# Designing a nanobody against a chromosome partitioning protein

The target is a chromosome partitioning protein from Alphaproteobacteria.

Target sequence: MPVISMISPKGGVGKTTAAVVLATELAASHSVTIIDADPNQPVKTWAELGRHAARLKVIAGVNQENITDAIEAASAESVFVVVDVEGTASLTAAYAVGMSDFVLVPCQGSTLDARQATKALKIIRDAGRLSGGQKPHAILFTKTNPAIRTRNLTHVARQLTKAGIPALDTELNEREAFRSIFSFGGGLSDLDPSEVANLDKAKANAKALAKEVMDRIKEVISS

Starting nanobody, numbered sequentially along the chain: QVQLVESGGGLVQPRGSLRLSCAASGFTDDDYLMSWYRQAPGKEREMVSTITIPLGYTNYSDSVKGRFTISRDNAKNTVYLHMNSLKPEDTAVYYCNARNGGNNPWGQGTQVTVSS

Predicted starting complex, target first:
């Protein structure tokens, strides 16, 4: 029952999109609980739009007072737990990271502020001190151009590599399909391919993300 | 319908070892969490260890980390709890549980007693 947290210092970087895409893709084959620990409750809003897979459970209204109990309950019920957390100075974020087996930090390469990434990495480092080890984590580049890798993204990726900051090989591309699940509810499999451009490519992107996350978790837990 | 049968409990000396078995039948091809719980007299039932089926991810409570190991035999549909360096505070009834989001069956329990 691996716990995966999405943590971002600010909104608009694709954190909730990544959390929902990952959770719905994992739920195709595994039991998943997604926890909405964001003050704005964007996962709850998505869940209210329509039906989602029977294997996917949603726990909403989570904050610093109940996040520990929510994660423990989810870990007892589901193979995977995905936690959507916004803010890097909150107790909610600190507890979520501390209880996670893997932490993803969404980042837009063309608009990346090193200070924003550093805030998320500081929480991860502090959580590692509390658990007596390093907390496994990676940067997830979001809203990327599906056709080309921009010069800004290439530059940011090189700087992260030089600093020894891990990033996933898979990016979450900018795609209509990812926006559409927040209009209609459900996952990519619930979208009408006649109404959504390049749905097959969006599905391949989501599958690659889920696969890489599972591979990274397997490496960390087995070590 | 899923059935769980625990075995392997008994009386053991401190720092001794014991292996519990949970034989499972009636499972479909769905994913499961297979867990060991324990309940000491006057205490609430607590999680000891969990393993995911078929993926094989494991988790342990802090009180047993490094002493207990959960494992499975895919061919026999059986989960084991290998208990080492046993302490008097490990004395409890140990229960096997399976969860898949629907039915969450429990076994009958097996007594483990650690005494000098």
């Amino acid at each position: 029952m691996p716990v995966i947290s999405m943590i971002s210092p600010k909104g608009g970087v694709g954190k909730t999109t990544a959390a929902v895409v990952l959770a719905t893709e994992l739920a195709a084959s595994h039991s998943v609980t997604i926890i909405d620990a964001d003050p704005n409750q964007p996962v709850k809003t998505w869940a209210e739009l329509g039906r989602h897979a029977a294997r996917l459970k949603v726990i909403a209204g989570v904050n610093q007072e109940n996040i520990t109990d929510a994660i423990e309950a989810a870990s007892a019920e589901s193979v995977f737990v995905v936690v959507d957390v916004e803010g890097t100075a909150s107790l909610t974020a600190a507890y979520a990271v501390g209880m996670s087996d893997f932490v993803l930090v969404p980042c837009q390469g063309s608009t990346l502020d090193a200070r924003q990434a550093t805030k998320a990495l500081k929480i991860i480092r502090d959580a590692g001190r509390l658990s007596g080890g390093q907390k496994p984590h990676a940067i997830l580049f979001t809203k990327t151009n599906p056709a080309i890798r921009t010069r800004n993204l290439t530059h940011v990726a090189r700087q992260l590599t030089k600093a020894g900051i891990p990033a996933l090989d898979t990016e979450l591309n900018e795609r209509e399909a990812f926006r559409s699940i927040f209009s209609f509810g459900g996952g990519l499999s619930d979208l009408d391919p006649s109404e959504v451009a390049n749905l097959d490519k969006a599905k391949a992107n989501a599958k690659a993300l889920a696969k890489e996350v599972m591979d990274r978790i397997k490496e960390v837990i087995s070590s | 319908q899923v059935q769980l049968v625990e075995s392997g409990g008994g009386l053991v000396q401190p720092r001794g070892s014991l292996r519990l078995s949970c034989a499972a039948s009636g499972f479909t091809d769905d994913d499961y969490l297979m867990s060991w719980y324990r309940q000491a007299p006057g205490k609430e039932r607590e999680m000891v260890s969990t393993i995911t089926i078929p993926l094989g991810y494991t988790n342990y409570s802090d009180s047993v980390k490094g002493r207990f190991t959960i494992s499975r035999d895919n061919a026999k549909n059986t989960v084991y709890l290998h208990m080492n360096s046993l302490k008097p505070e490990d004395t409890a009834v140990y229960y096997c549980n399976a969860r898949n989001g629907g039915n969450n069956p429990w076994g009958q329990g097996t007594q483990v007693t650690v005494s000098s």

All structures and binding outcomes here come from computed models of the complex, not from measurements.

Mutant 1. L55I+Y57R+G101L is made from the starting design, our first baseline. In the binder's CDR2, L55 rests on target H30 and F80, and Y57 lies against target P2, F80, I217, K218 and I221. In CDR3, G101 grazes target K57. The predicted effect on binding is strongly negative, and the baseline stays. The mutant cannot be placed reliably on the target. A charged arginine may suit the largely nonpolar patch poorly, but the three substitutions cannot be judged separately.

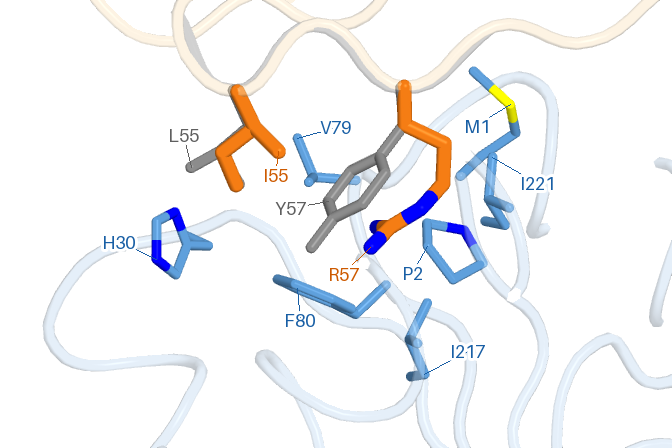
Y57R and L55I overlaid on the baseline pose near target P2, H30, F80 and I221, with old side chains gray, new ones orange and target residues blue. Dashes in these pictures mark polar contacts in a single prediction; the text follows the consensus of the predictions, so the two can differ.

Mutant 2. D31N+Y57F removes the charge from CDR1 residue D31, which hydrogen-bonds to target H30, and the hydroxyl from the ring beside target P2 and I221. Predicted binding surpasses that of the baseline, so both substitutions are carried forward. N31 keeps the hydrogen bond and also presses against H30. F57 meets target M1, P2, D101 and I221, while binder L55 trades target H30 for K218 and I221. A purely nonpolar ring may suit this surface better, although N31 could share the credit.

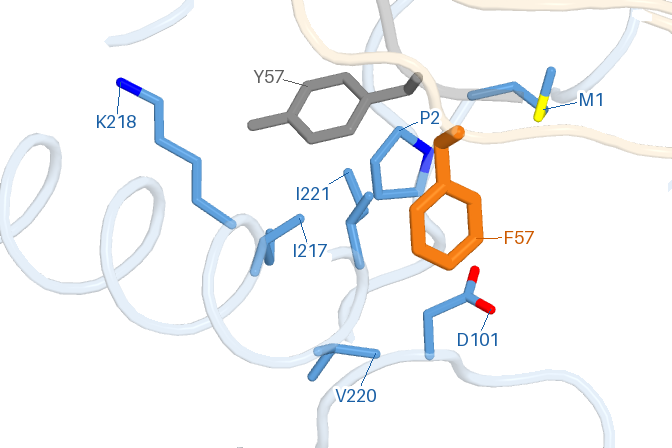
Y57F among target M1, P2, D101, I217 and I221.

Mutant 3. In Y32H+T50R+L55G, the outgoing Y32 only brushes target V79, T50 contacts target M1, and L55 sits against target P2, F80, K218 and I221. When modeled, the combination appears to impair binding severely, and it is dropped. No dependable complex emerges. Glycine removes a hydrophobic side chain from the interface, and arginine brings bulk and charge next to M1; either could be costly.

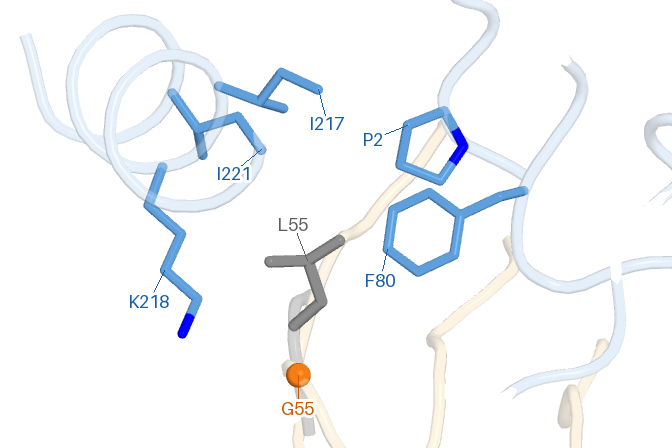
L55G beside target P2, F80, K218 and I221.

Mutant 4. Y32R+P54F+F57Y changes Y32, at the edge of target V79, along with P54, which has no consistent partner, and F57, which touches target M1, P2, D101 and I221. The computed effect on binding is strongly negative, so the baseline holds. The model settles on no trustworthy arrangement. The restored hydroxyl may contribute, but tyrosine supports a complex in the starting design, so it is a doubtful sole cause.

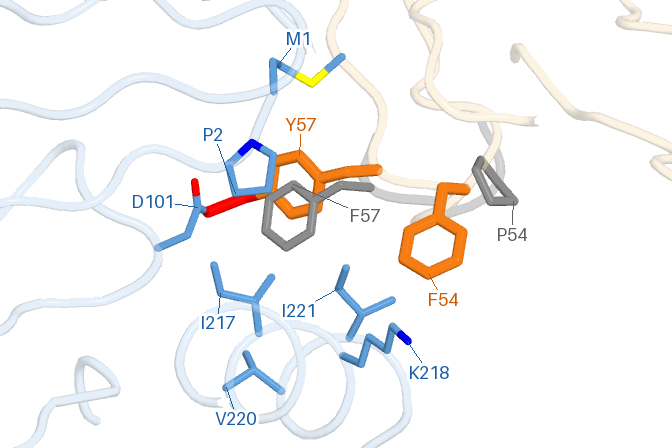
F57Y and P54F with target M1, P2, D101 and I221.

Mutant 5. D29G+T52E+F57Y alters the same ring together with D29, which forms a salt bridge with target R55, and T52, which leans on target M1 and V79. Predicted binding trails far behind the baseline, and nothing is kept. There is no reliable pose to inspect. Losing an ion pair and pushing a carboxylate against nonpolar side chains are both plausible penalties.

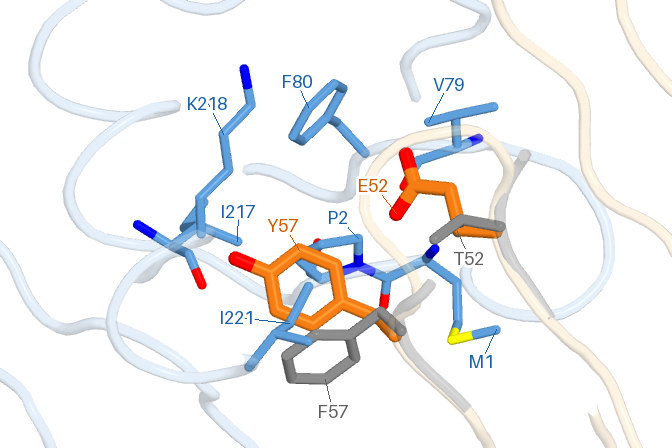
F57Y and T52E overlaid on the baseline pose, near target M1, P2, V79 and I221.

Mutant 6. D29Y+F57Y again replaces the acidic partner of target R55 and the ring against target P2 and I221. The modeled pair appears to weaken binding greatly, leaving the baseline in place. Its position on the target is uncertain. Since binder T52 is intact here, a loss this large does not require T52E. The missing salt bridge, the added hydroxyl or both may be responsible.

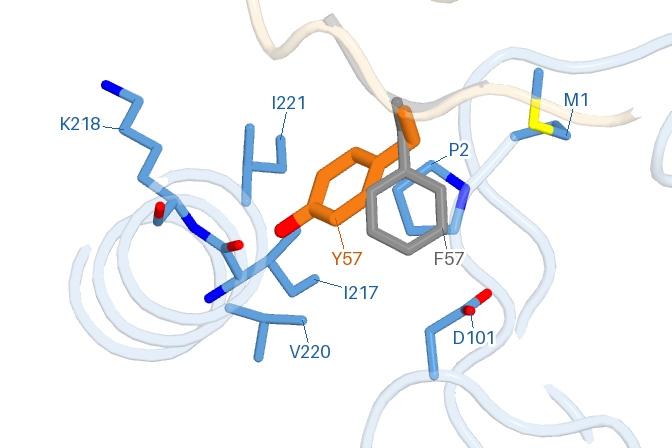
F57Y overlaid on the baseline pose, beside target M1, P2, D101 and I221.

Mutant 7. F57W alone enlarges the ring that contacts target M1, P2, D101 and I221. Its effect on predicted binding is strongly negative, and F57 stays. No convincing complex forms in the model. This time a single substitution accounts for the result: aromatic character is not enough, and the larger indole probably does not fit.

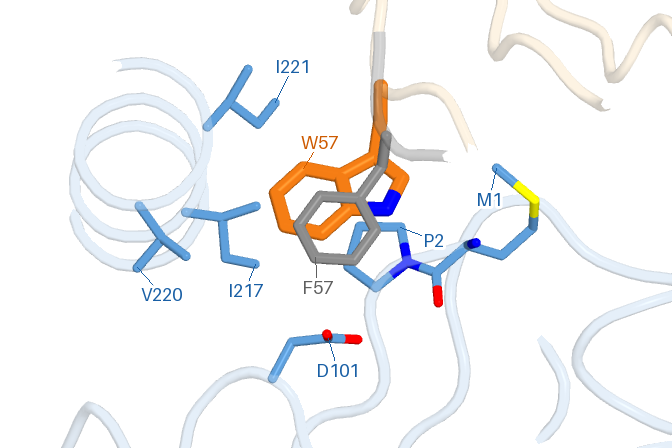
F57W among target M1, P2, D101, V220 and I221.

Mutant 8. N31R+T52S+F57S replaces the hydrogen-bond partner of target H30, the threonine on target M1 and V79, and the ring on target P2 and I221. Computed binding falls short of the baseline, which is retained. R31 hydrogen-bonds to target S29, including its backbone, and lies along S29 and H30. Both serines, however, hardly reach the target. The new polar contacts seem unable to repay the lost nonpolar packing.

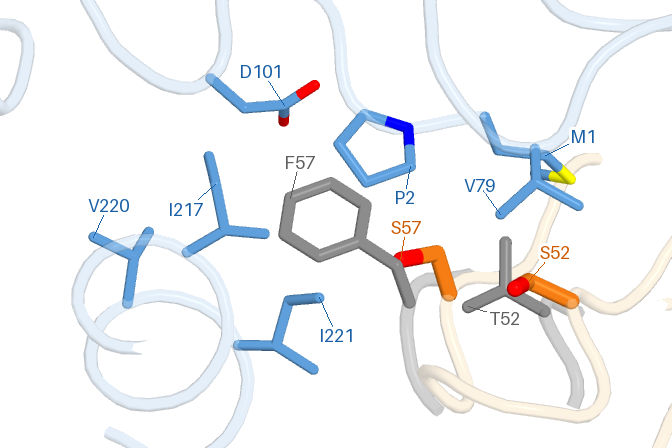
F57S and T52S facing target M1, P2, V79 and I221.

Mutant 9. In N31D+P54F+G101F, N31 starts out bonded to target H30, P54 has no regular contact, and G101 skims target S31. The modeled combination appears to enhance binding and becomes the baseline. F101 spreads across target S31, V32, R55, K57, E77 and S78. D31 keeps the H30 hydrogen bond and reaches target V79, while F54 finds no steady partner. Among other shifts, binder D30 gains a salt bridge with target R55, and binder L55 returns to target H30. The ring at 101 is the likeliest contributor, since it covers surface that glycine cannot, but it is not tested alone.

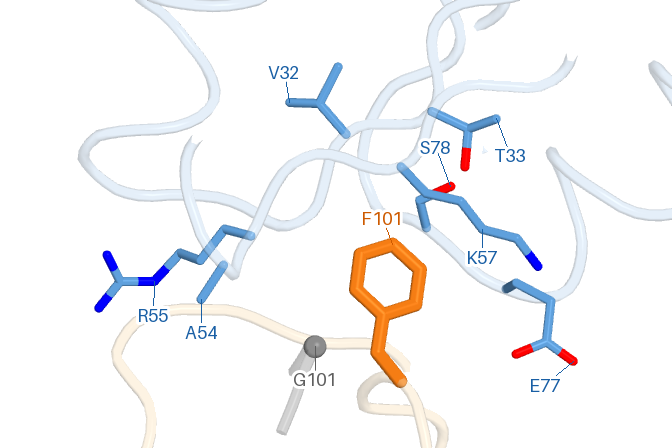
G101F with target V32, R55, K57, E77 and S78.

Mutant 10. Y32W+F57M+F101Q exchanges three aromatic residues. Y32 lightly touches target S31 and V79, F57 now rests on target P2, F80, I217, K218 and I221, and F101 covers the patch just described. The expected effect on binding is negative, so the baseline stands. W32 has no lasting contact, M57 meets target M1, P2, D101 and I221, and Q101 retains only target R55. The salt bridge from binder D30 also disappears. Reduced coverage at 101 is a reasonable explanation, though the other substitutions may matter.

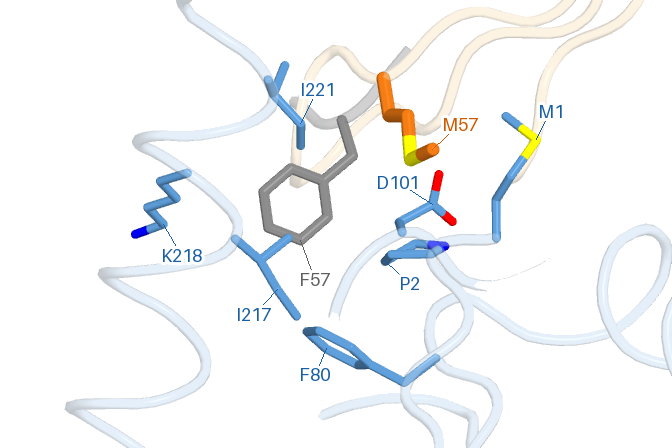
F57M near target M1, P2, F80, D101 and I221.

Mutant 11. D31E+L33G+T58I affects D31, on target H30 and V79; L33, on target M1 and A76 through V79; and T58, which just reaches target M1. In the model, these substitutions appear to damage binding badly, and they are discarded. No binding mode can be assigned with confidence. Stripping away the broadly engaged leucine is the leading suspect, though the longer glutamate could also disturb the H30 bond.

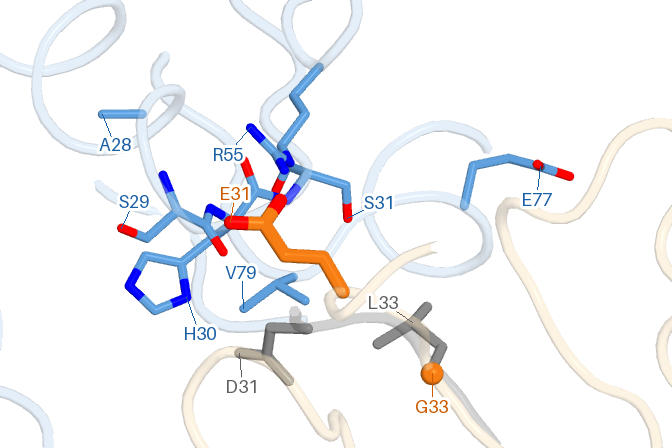
D31E and L33G overlaid on the baseline pose, near target H30, S31, E77 and V79.

Mutant 12. G102D changes a CDR3 glycine that makes no sustained contact with the target. Predicted binding exceeds that of the baseline, and the substitution is carried forward. D102 has no steady partner either, and binder L33 loses its contact with target M1. The contacts do not explain this gain.

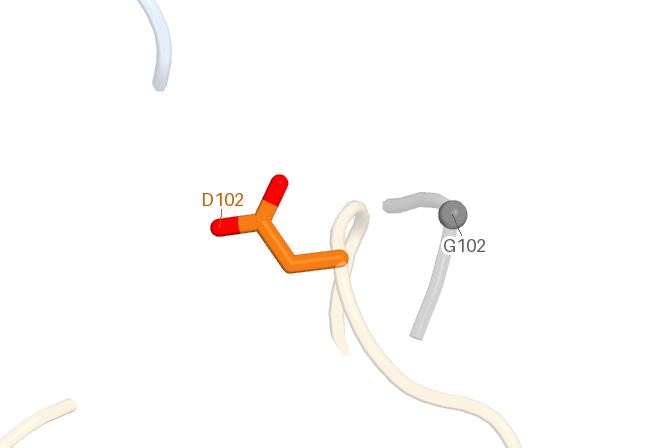
G102D, with no target residue near enough to be drawn.

Mutant 13. D31S+L33I shortens the aspartate that engages target H30 and V79 and reshapes the leucine lying along target A76 through V79. As modeled, the pair appears to impair binding, and it is not adopted. Binder S31 hydrogen-bonds to the backbone of target S31 instead of to H30, I33 misses target A76, and binder D30 loses its salt bridge with target R55. These small losses may add up.

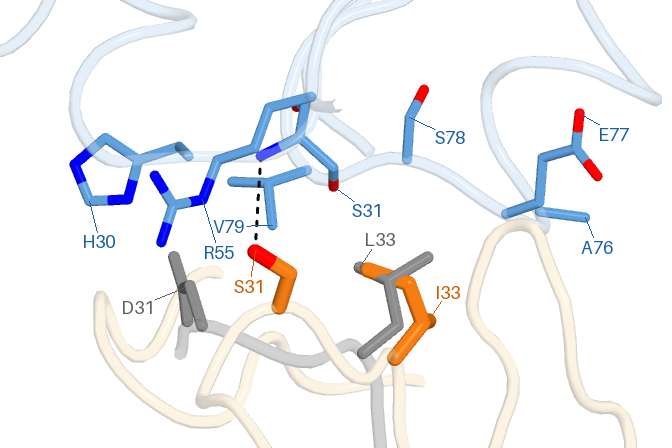
L33I and D31S with target H30, S31, R55, A76 and V79.

Mutant 14. D31V+T50Y replaces the hydrogen-bond partner of target H30 and the threonine against target M1. The predicted effect on binding is strongly negative, and the baseline is unchanged. The model offers no credible placement. Valine's side chain cannot hydrogen-bond, and tyrosine may crowd M1, as arginine may in mutant 3.

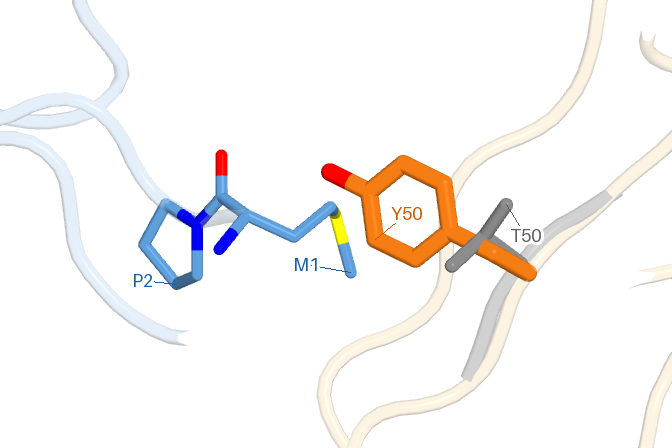
T50Y overlaid on the baseline pose, beside target M1 and P2.

Mutant 15. F54L+T58I changes F54, which in this baseline rests on target H30, and T58, which grazes target M1 and I221. Computed binding resembles that of the baseline, so neither substitution is kept. L54 still contacts H30, and I58 remains marginal. The salt bridge with target R55 passes from binder D30 to D29, amid other small CDR1 shifts. Both substituted positions seem tolerant, perhaps because they lie at the rim.

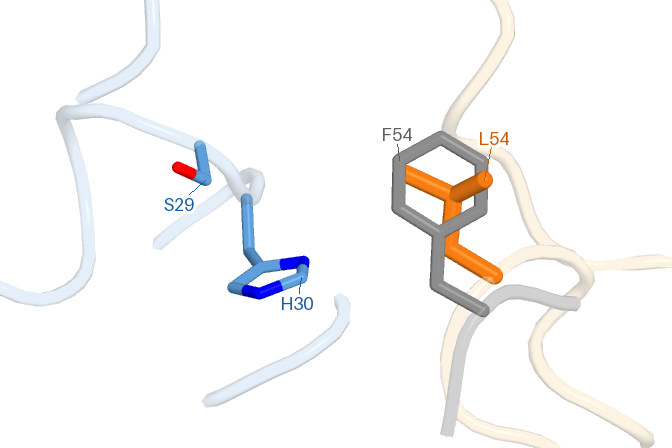
F54L next to target S29 and H30.

The best design overall is mutant 12, which carries P54F+Y57F+G101F+G102D, with position 31 back at its original aspartate. Its interface is modeled with confidence, and it is predicted to bind far better than the starting nanobody.

Final sequence: QVQLVESGGGLVQPRGSLRLSCAASGFTDDDYLMSWYRQAPGKEREMVSTITIFLGFTNYSDSVKGRFTISRDNAKNTVYLHMNSLKPEDTAVYYCNARNFDNNPWGQGTQVTVSS

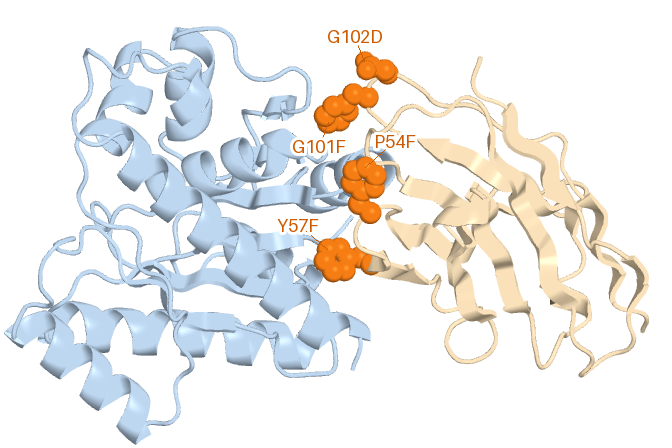
The whole final complex, with the target pale blue, the binder pale orange and side chains that differ from the start as orange spheres.

Against this target, the predictions favor two phenylalanines on the binder. F57 covers target P2, F80 and the helix bearing I217, K218 and I221, while F101 spans target S31, V32, R55 through K57, E77 and S78. Binder L33 and L55 add hydrophobic packing, and the compact T50 and T52 join N59 against target M1. The favored polar contacts are a hydrogen bond from binder position 31 to target H30 and a CDR1 aspartate near target R55. Binder R99 also pairs with target E77, though it is never varied. Aspartate at binder position 102 is preferred for reasons that remain unclear, and positions 54 and 58 allow some freedom.

The predictions most clearly disfavor tryptophan at binder position 57. With less certainty, because these substitutions come in combinations, they also argue against small or charged residues at 57, glutamine at 101, glycine at 33 or 55, bulky residues at 50 and an acid at 52.